# Redesigning a nanobody against a Glomeromycetes protein

The target was 3799_t:CDS:1, a protein from Glomeromycetes fungi, or possibly one domain of it. The nanobody's modelled site covered two helical stretches and nearby loops.

Target sequence: MNDQISDSNSKPFPVTTRQSARVINGDHTEVLVLGFIDKILVIISQYGSIGSLIYATLEKSPAPLALSPTTASTPLLGIYPTLYQLYVNEIAQLIRNENQGEQRGVVVGLALKERAENEGTLGNTEVFENAMEMIKECKVW

Starting nanobody: QVQLQESGGGLVQAGGSLRLSCAASGSDEGLEFMTWYRQAPGKQREWVATMFMDDETMYASSVEGRFTLSRDNAKNTVYLQMNSLKPEDTAVYYCNLLQDTGLYWGQGTQVTVSS

A model of the two together, with the target as the first chain:
């Protein structure tokens, strides 16, 4: 009579998790988005691991005429090439544009395959544009 | 304090060309990371093209092959050459500059492509 199965749903720290995967130009690409209480973690990986981590703060005002900075970023781990700066800036702007009230900082994890010079910018563009679509599918904001 | 000024917008017929300019002032660091965005009425702002510090470029798939970035470091200016314009290219075009101190925006320049 007293063998009630305990429901462990009481009090776990809730972490909203969304994920998406695509094959882009033959490369398996995964997006994972985690909503912690004080941070949003966005991971984009073509290696199945996290390469670099970058912290970004979101600006509260989306004013198009603003002359002040709207996003600041700090590399936490790994490399931070200029292509990764484009990802971080666009992710921060995407989140801000979709939720003006979002107060959490954003941690971006990036592990992208290096493109050879002769593959040109078309491969990088295709990954970038697809990754942004995948992130929009995975919103936790 | 960095300020950006876009210019070169206007009205053009489909198939025509325009060259946009984004001039930066108030920075001694040069043009580290310049991006063009556009926003059509009722739509979200859309990434168009990026000029990286080493002159590598990336273009949105919707403009690849029609738009070309170039730079004049002596004038602290990035140019967006827009060829084969379509009515779908009608928007306010904004440039921005990412530096260590943050992301700066210009005020925008209107491009209107009539059919």
């Amino acid at each position: 009579m007293n063998d009630q199965i305990s429901d462990s749903n009481s009090k776990p720290f809730p972490v909203t998790t969304r994920q998406s995967a695509r094959v882009i130009n033959g490369d398996h690409t995964e997006v994972l988005v985690l909503g912690f209480i004080d941070k949003i973690l966005v991971i984009i990986s073509q290696y199945g691991s996290i390469g670099s981590l970058i912290y970004a703060t979101l600006e509260k005002s989306p004013a198009p005429l603003a002359l002040s900075p709207t996003t600041a970023s700090t590399p936490l781990l790994g490399i931070y090439p200029t292509l990764y700066q484009l990802y971080v800036n666009e992710i921060a702007q995407l989140i801000r544009n979709e939720n003006q009230g979002e107060q959490r900082g954003v941690v971006v994890g990036l592990a992208l395959k290096e493109r050879a010079e002769n593959e040109g910018t078309l491969g990088n563009t295709e990954v970038f544009e697809n990754a942004m679509e995948m992130i929009k599918e995975c919103k936790v904001w | 304090q960095v300020q950006l000024q876009e210019s070169g917008g206007g009205l053009v017929q489909a198939g025509g060309s325009l060259r946009l300019s984004c001039a930066a002032s108030g920075s001694d660091e040069g043009l580290e990371f310049m991006t063009w965005y556009r926003q059509a009425p009722g739509k979200q702002r859309e990434w168009v093209a990026t000029m990286f510090m080493d002159d590598e470029t990336m273009y949105a798939s919707s403009v690849e092959g029609r738009f070309t970035l170039s730079r004049d470091n002596a004038k602290n200016t990035v140019y967006l050459q827009m060829n084969s314009l379509k009515p779908e290219d009608t928007a306010v075009y904004y440039c921005n500059l990412l530096q260590d101190t943050g992301l700066y925006w210009g005020q925008g320049t209107q491009v209107t492509v009539s059919s």

All structures and binding effects here were calculated, and only experiments could confirm them. Numbering runs sequentially along each chain, without an antibody scheme. Every swap was made in the binder.

## Round 1: Phe52Asp

Phe52, in CDR2, rested against target Thr82, Leu83 and Leu86. The Phe52Asp variant underperformed the starting design in predicted binding. The pose shifted, leaving aspartate against target Thr82 and Leu122. In this setting, a small charged group probably could not replace the ring's hydrophobic packing.

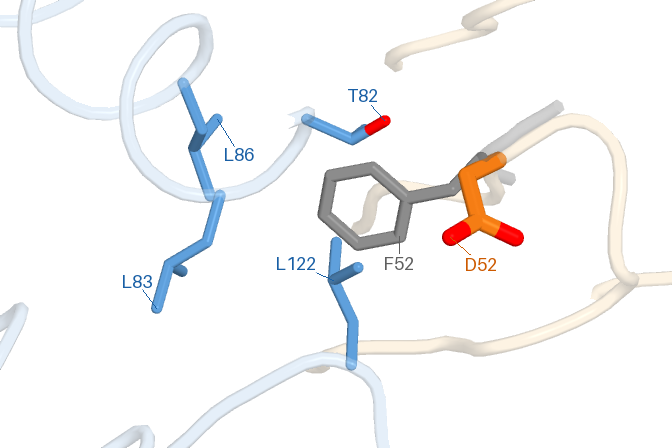
Phe52Asp, with the old side chain gray, the new one orange, and target Thr82, Leu83, Leu86 and Leu122 blue. Each close-up shows one of several predicted models, with close polar atoms joined by dashes; some don't hold up in repeat predictions, and the text doesn't count them.

## Round 2: Met58His

Met58, a CDR2 residue lying among target Leu83, Leu86, Thr121, Asn124, Thr125 and Phe128, became histidine. The computed outcome was a steep decline in binding. No reliable pose emerged, but a rigid polar ring plausibly suited this partly greasy pocket poorly.

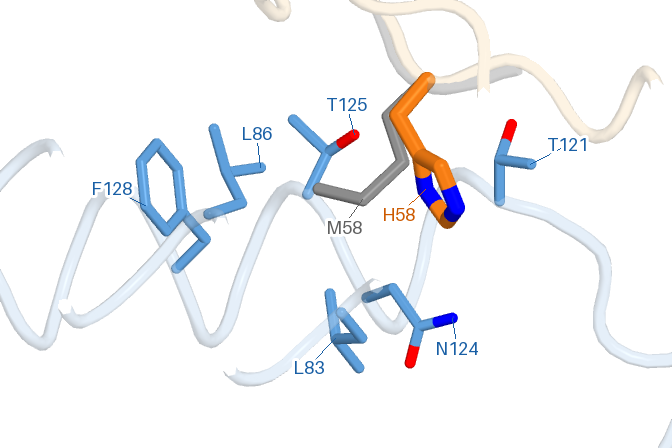
Met58His laid onto the earlier pose, near target Leu83, Leu86 and Phe128.

## Round 3: Phe52Asp, Met58Leu, Thr101Asn

Phe52 and Met58 both touched target Leu83 and Leu86, while Thr101 in CDR3 grazed target Pro69. Per the model, swapping all three probably impaired recognition severely. The variant could not be placed with confidence, and no single swap could be blamed.

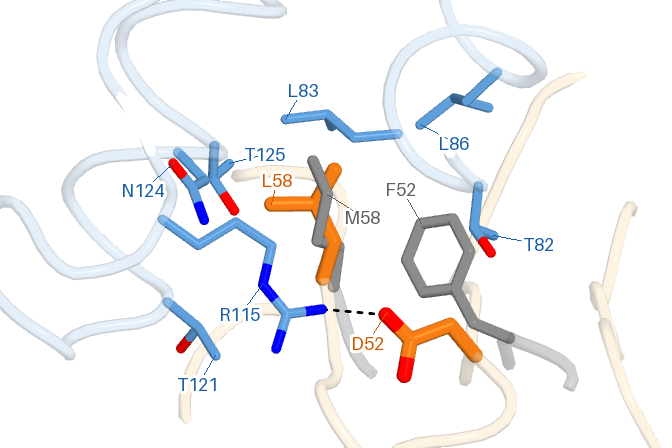
Met58Leu and Phe52Asp near target Thr82, Leu83, Leu86 and Thr121.

## Round 4: Phe33Leu, Met58Leu, Gly102Lys

Phe33 in CDR1 lay against target Gln85 and Leu86, Met58 occupied its pocket, and Gly102 in CDR3 brushed target Pro69 and Thr71. Against the starting design, the predicted advantage went to the variant, which became the best design so far.

Leu33 kept the ring's partners and added target Thr82, Leu58 touched target Thr121 and Asn124, and Lys102 had no lasting partner. The leucines may have seated the binder better, though this round did not separate the swaps.

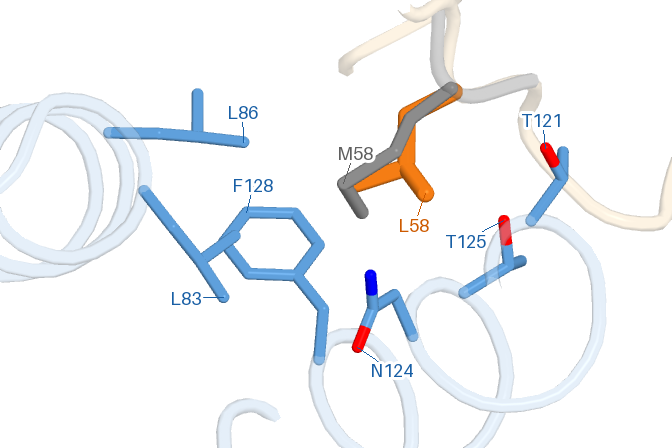
Met58Leu among target Leu83, Leu86, Thr121, Asn124, Thr125 and Phe128.

## Round 5: Lys102Thr

Lys102 had no stable contact with the target. With threonine there, the interface was predicted to bind worse. Thr102 did reach target Pro69, so the contacts did not explain the loss.

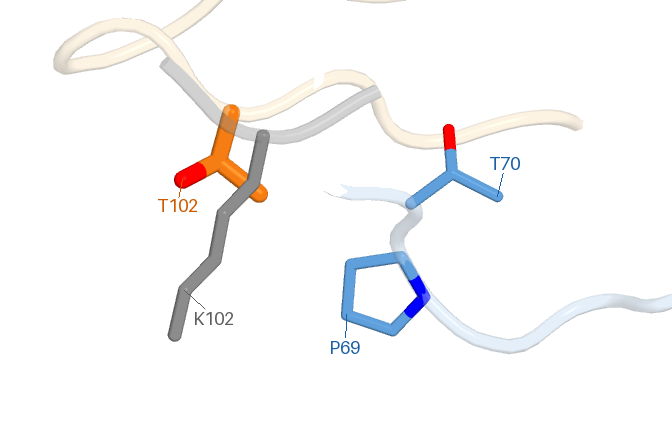
Lys102Thr beside target Pro69 and Thr70.

## Round 6: Leu58Phe

Leu58 sat against target Thr121 and Asn124. Introduced into this binder, Leu58Phe was a major setback for modelled binding. No dependable pose was found. Since phenylalanine is also hydrophobic, its bulk and rigidity were the likelier problem.

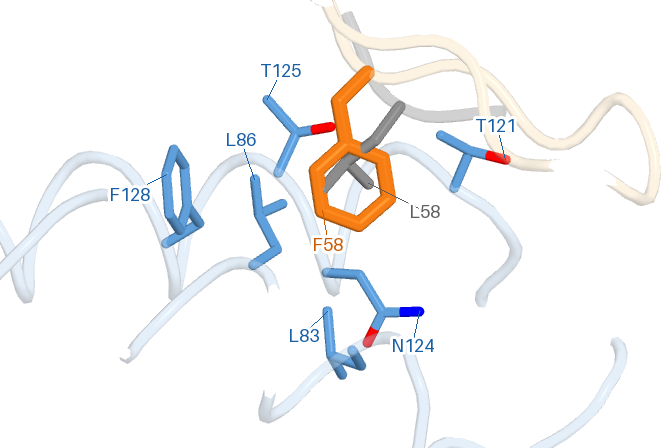
Leu58Phe near target Leu86, Thr121, Asn124 and Phe128.

## Round 7: Phe52Asp

With the round 4 swaps in place, Phe52 touched target Thr82 and Leu83. The Phe52Asp variant outperformed the best design so far in predicted binding and was carried forward.

Asp52 hydrogen-bonded to target Thr121 and leaned on target Leu122. Binder Thr50 and Leu58 also reached that leucine, and Leu58 traded target Thr121 for Phe128. The same swap had hurt in round 1, so the intervening changes probably let the short carboxylate reach a hydrogen-bond partner.

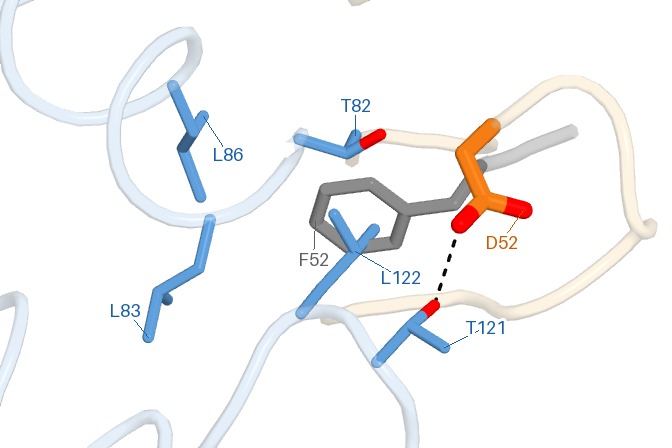
Phe52Asp with target Thr82, Leu83, Leu86, Thr121 and Leu122.

## Round 8: Leu58Asn

Leu58, now nestled against target Leu122, Asn124, Thr125 and Phe128, became asparagine. The result was a large decline in computed binding.

Asn58 hydrogen-bonded to target Thr125 and the backbone of target Thr121, Leu122 and Gly123. However, it left target Phe128, and binder Thr50 and Asp52 lost target Leu122. The new bonds probably could not repay the lost packing and the cost of stripping water from an amide.

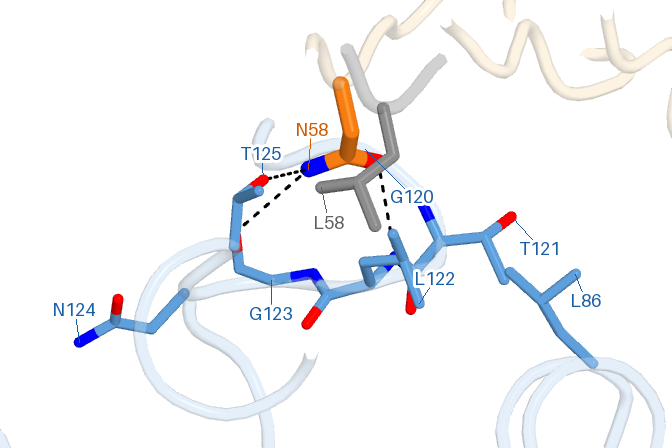
Leu58Asn beside target Leu86 and Gly120 through Thr125.

## Round 9: Thr57Asn, Tyr59Arg, Leu98Tyr

In CDR2, Thr57 grazed target Leu122 and the Tyr59 backbone bonded to target Thr125. In CDR3, Leu98 touched target Gln85. According to the model, these swaps probably weakened recognition greatly.

Arg59 kept the backbone bond, Asn57 brushed target Thr121, and Tyr98 added a hydrogen bond to target Ser73. Binder Leu58 lost target Phe128, which may have mattered, but the responsible swap was unclear.

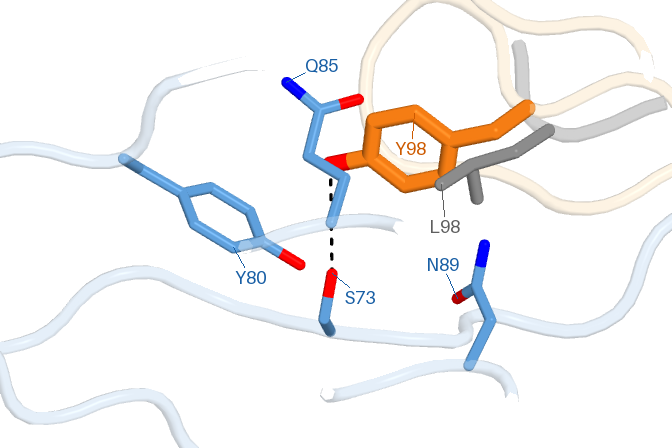
Leu98Tyr with target Ser73, Tyr80, Gln85 and Asn89.

## Round 10: Tyr59Lys, Thr101Ile, Leu103Ile

Tyr59 and Thr101 made backbone hydrogen bonds to target Thr125 and Ser73 respectively, and Leu103 in CDR3 touched target Glu59. The predicted binding comparison strongly favored the best design so far. The variant had no trustworthy pose from which to read a cause.

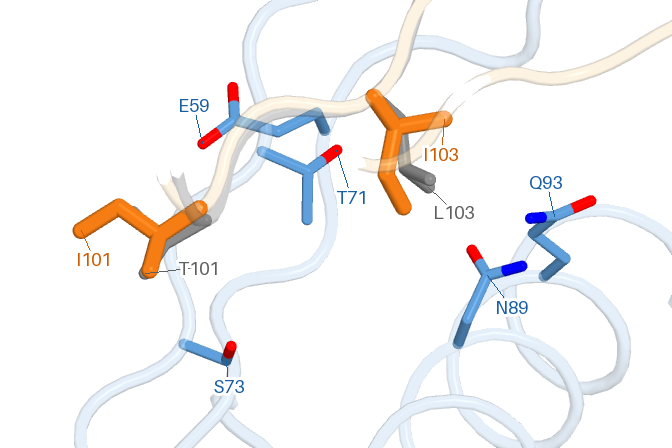
Leu103Ile and Thr101Ile near target Glu59, Ser73 and Asn89.

## Round 11: Leu33Lys, Asp52Ser, Leu58Ile

Leu33 contacted target Gln85 and Leu86, Asp52 bonded to target Thr121, and Leu58 filled the pocket by target Phe128. The triple variant was expected to bind far worse. Its placement was uncertain. A charge beside target Leu86 or altered branching in the pocket could each have contributed.

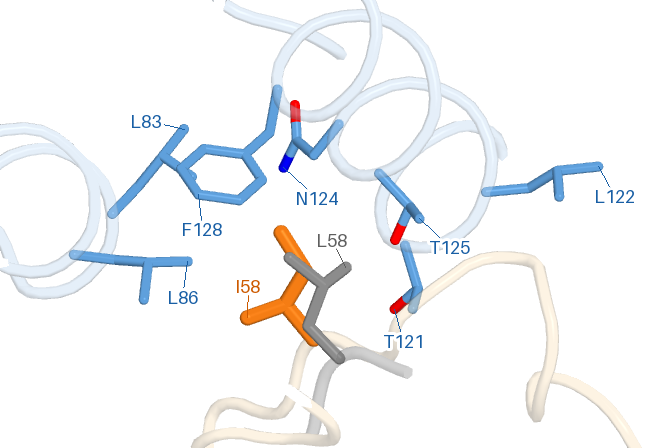
Leu58Ile near target Leu86, Leu122, Thr125 and Phe128.

## Round 12: Glu56Pro, Tyr59Ser, Leu98Met

Glu56 in CDR2 touched target Thr121, Tyr59 bonded to target Thr125, and Leu98 met target Gln85. Together, the swaps were a large setback for predicted binding.

Met98 added target Asn89, but Pro56 and Ser59 only skimmed their predecessors' partners, and binder Asp52 lost target Thr121 and Leu122. CDR2 probably loosened its hold on that loop, perhaps because proline restricts the backbone.

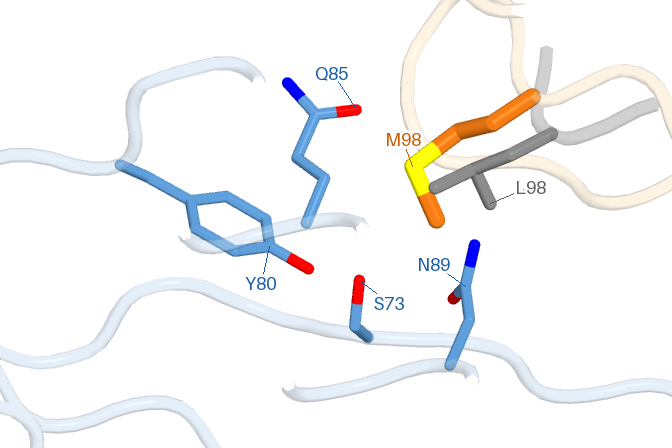
Leu98Met with target Ser73, Tyr80, Gln85 and Asn89.

## Round 13: Leu58Val

Leu58 contacted target Leu122, Asn124, Thr125 and Phe128. The valine variant fell far short of the best design so far in computed binding. It gave no convincing pose. Valine is shorter and branches next to the backbone, so it probably could not span the pocket.

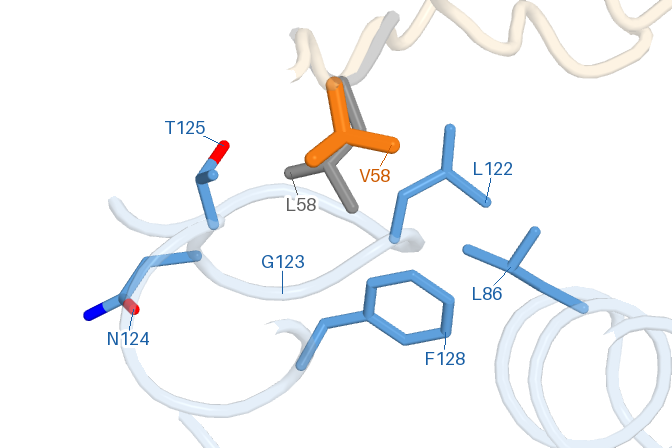
Leu58Val near target Leu122, Asn124, Thr125 and Phe128.

## Round 14: Gly30Ile, Thr101Gly, Lys102Arg

Gly30 in CDR1 had no steady partner, Thr101 shared a backbone bond with target Ser73, and Lys102 grazed target Thr71. The modelled outcome of these swaps was essentially no change in binding, and they were not kept.

Ile30 and Arg102 made no lasting contacts, Gly101 lost the backbone bond, and binder Leu33 left target Leu86. Either these contacts mattered little or opposing effects cancelled.

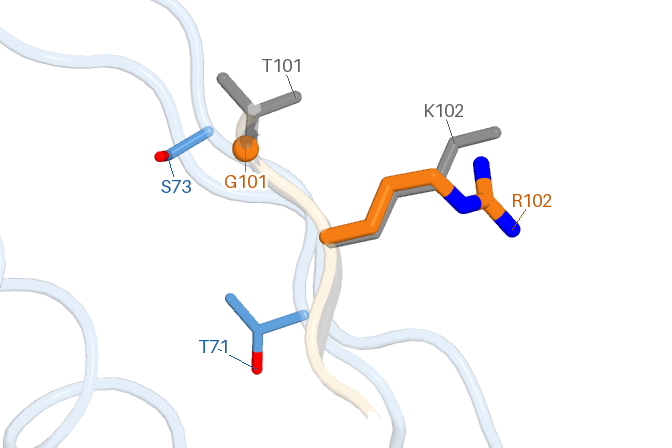
Thr101Gly and Lys102Arg beside target Thr71 and Ser73.

## Round 15: Leu33Phe

Leu33 rested on target Gln85 and Leu86. Per the model, restoring the original phenylalanine probably damaged recognition badly. No reliable pose remained.

This isolated one of the round 4 swaps and showed that Leu33 mattered in this background. The larger ring may have obstructed the arrangement that Asp52 needed, which would also fit rounds 1 and 3.

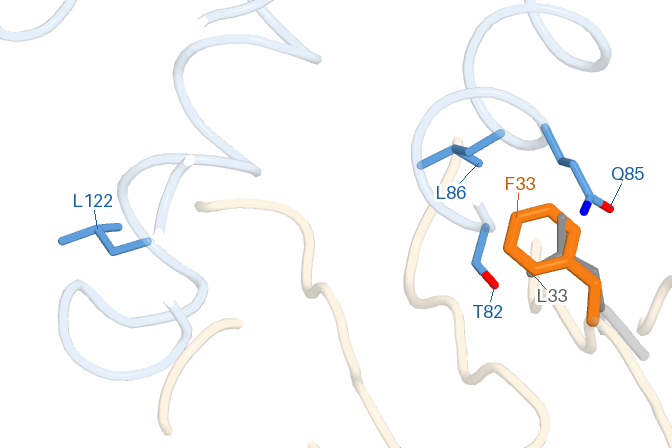
Leu33Phe with target Thr82, Gln85, Leu86 and Leu122.

## Round 16: Asp52Ser

Asp52 hydrogen-bonded to target Thr121 and touched target Leu122. Against the serine variant, the best design so far held the predicted advantage. Ser52 kept the leucine contact without the hydrogen bond, suggesting that its shorter, neutral side chain could not stand in for the carboxylate.

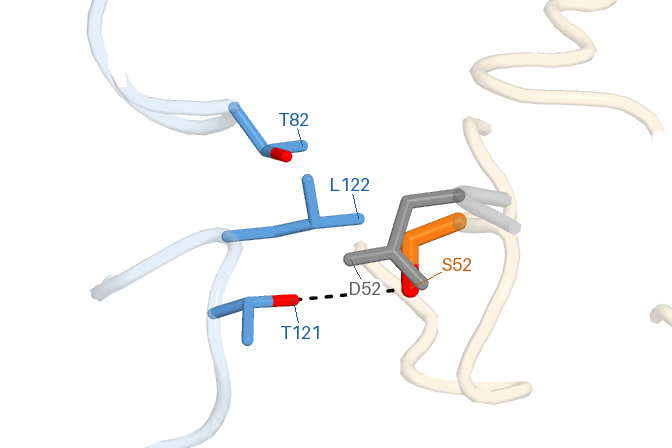
Asp52Ser with target Thr82, Thr121 and Leu122.

## Round 17: Thr101Asn

Thr101 paired backbone to backbone with target Ser73. With asparagine there, the interface was predicted to bind better, and the swap was kept.

Asn101 made its backbone pairing with target Ala72 and hydrogen-bonded to both the backbone and side chain of target Ser73. Its amide probably suited this polar strand well enough to outweigh binder Leu33 losing target Leu86.

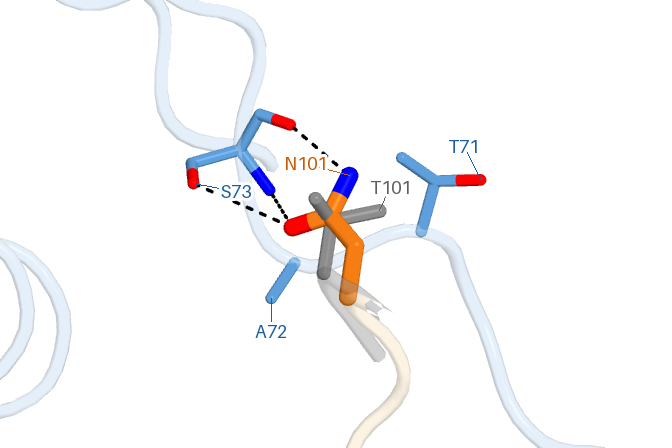
Thr101Asn beside target Thr71, Ala72 and Ser73.

## Round 18: Leu58Ile, Lys102Glu, Leu103Asp

Leu58 filled its pocket, Lys102 touched target Pro69, and Leu103 lay against target Glu59, Ala72 and Asn89. Introduced together, the swaps were a severe setback for computed binding.

Ile58 lost target Leu122 and Phe128, Glu102 had no stable partner, and Asp103 exchanged packing for a hydrogen bond to the backbone of target Thr71. Binder Asn101 also lost its pairing with target Ala72. Poorer pocket filling and negative charge near target Glu59 were both plausible causes.

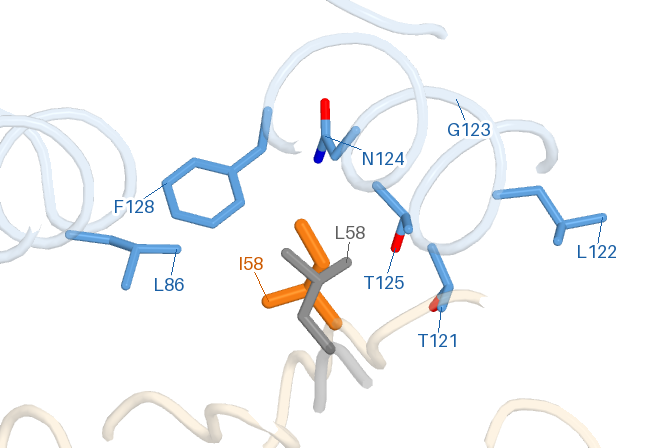
Leu58Ile near target Leu122, Asn124, Thr125 and Phe128.

## The final design

The overall best came from round 17 and carried Phe33Leu, Phe52Asp, Met58Leu, Thr101Asn and Gly102Lys. It had a confidently modelled interface and was predicted to bind far better than the start. Three of its swaps had fared very poorly together in round 3, without Leu33 and Lys102.

Final sequence: QVQLQESGGGLVQAGGSLRLSCAASGSDEGLELMTWYRQAPGKQREWVATMDMDDETLYASSVEGRFTLSRDNAKNTVYLQMNSLKPEDTAVYYCNLLQDNKLYWGQGTQVTVSS

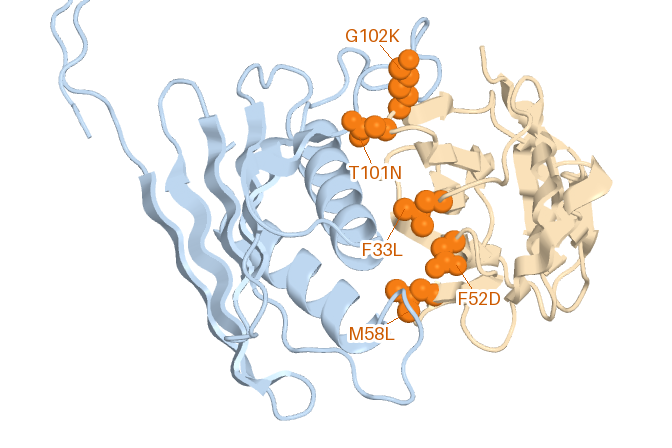
The final complex, with the target pale blue, the binder pale orange, and side chains that differ from the start as orange spheres.

## What this target wants from a binder

The predictions favored leucine at binder position 58, against target Leu122, Asn124, Thr125 and Phe128, and leucine over phenylalanine at position 33. In that setting, they favored Asp52 for bonding to target Thr121 and Asn101 for bonding to target Ala72 and Ser73. Lysine did better than threonine at position 102, for unclear reasons.

Other modelled contacts were never tested individually. Binder Leu98 and Leu103 supplied CDR3 packing, and the Tyr59 backbone bonded to target Thr125. In the framework, Tyr37, Arg45 and Ser61 bonded to target Glu90, Gln93 and Glu129 respectively, while binder Trp47 and Trp105 covered target Phe128 and Pro64.

The predictions argued against aromatic, polar or beta-branched replacements at position 58, against loosening CDR2 from target Thr121 and Leu122, and against giving up hydrophobic packing merely to add hydrogen bonds. They also favored retesting a rejected swap once its surroundings had changed.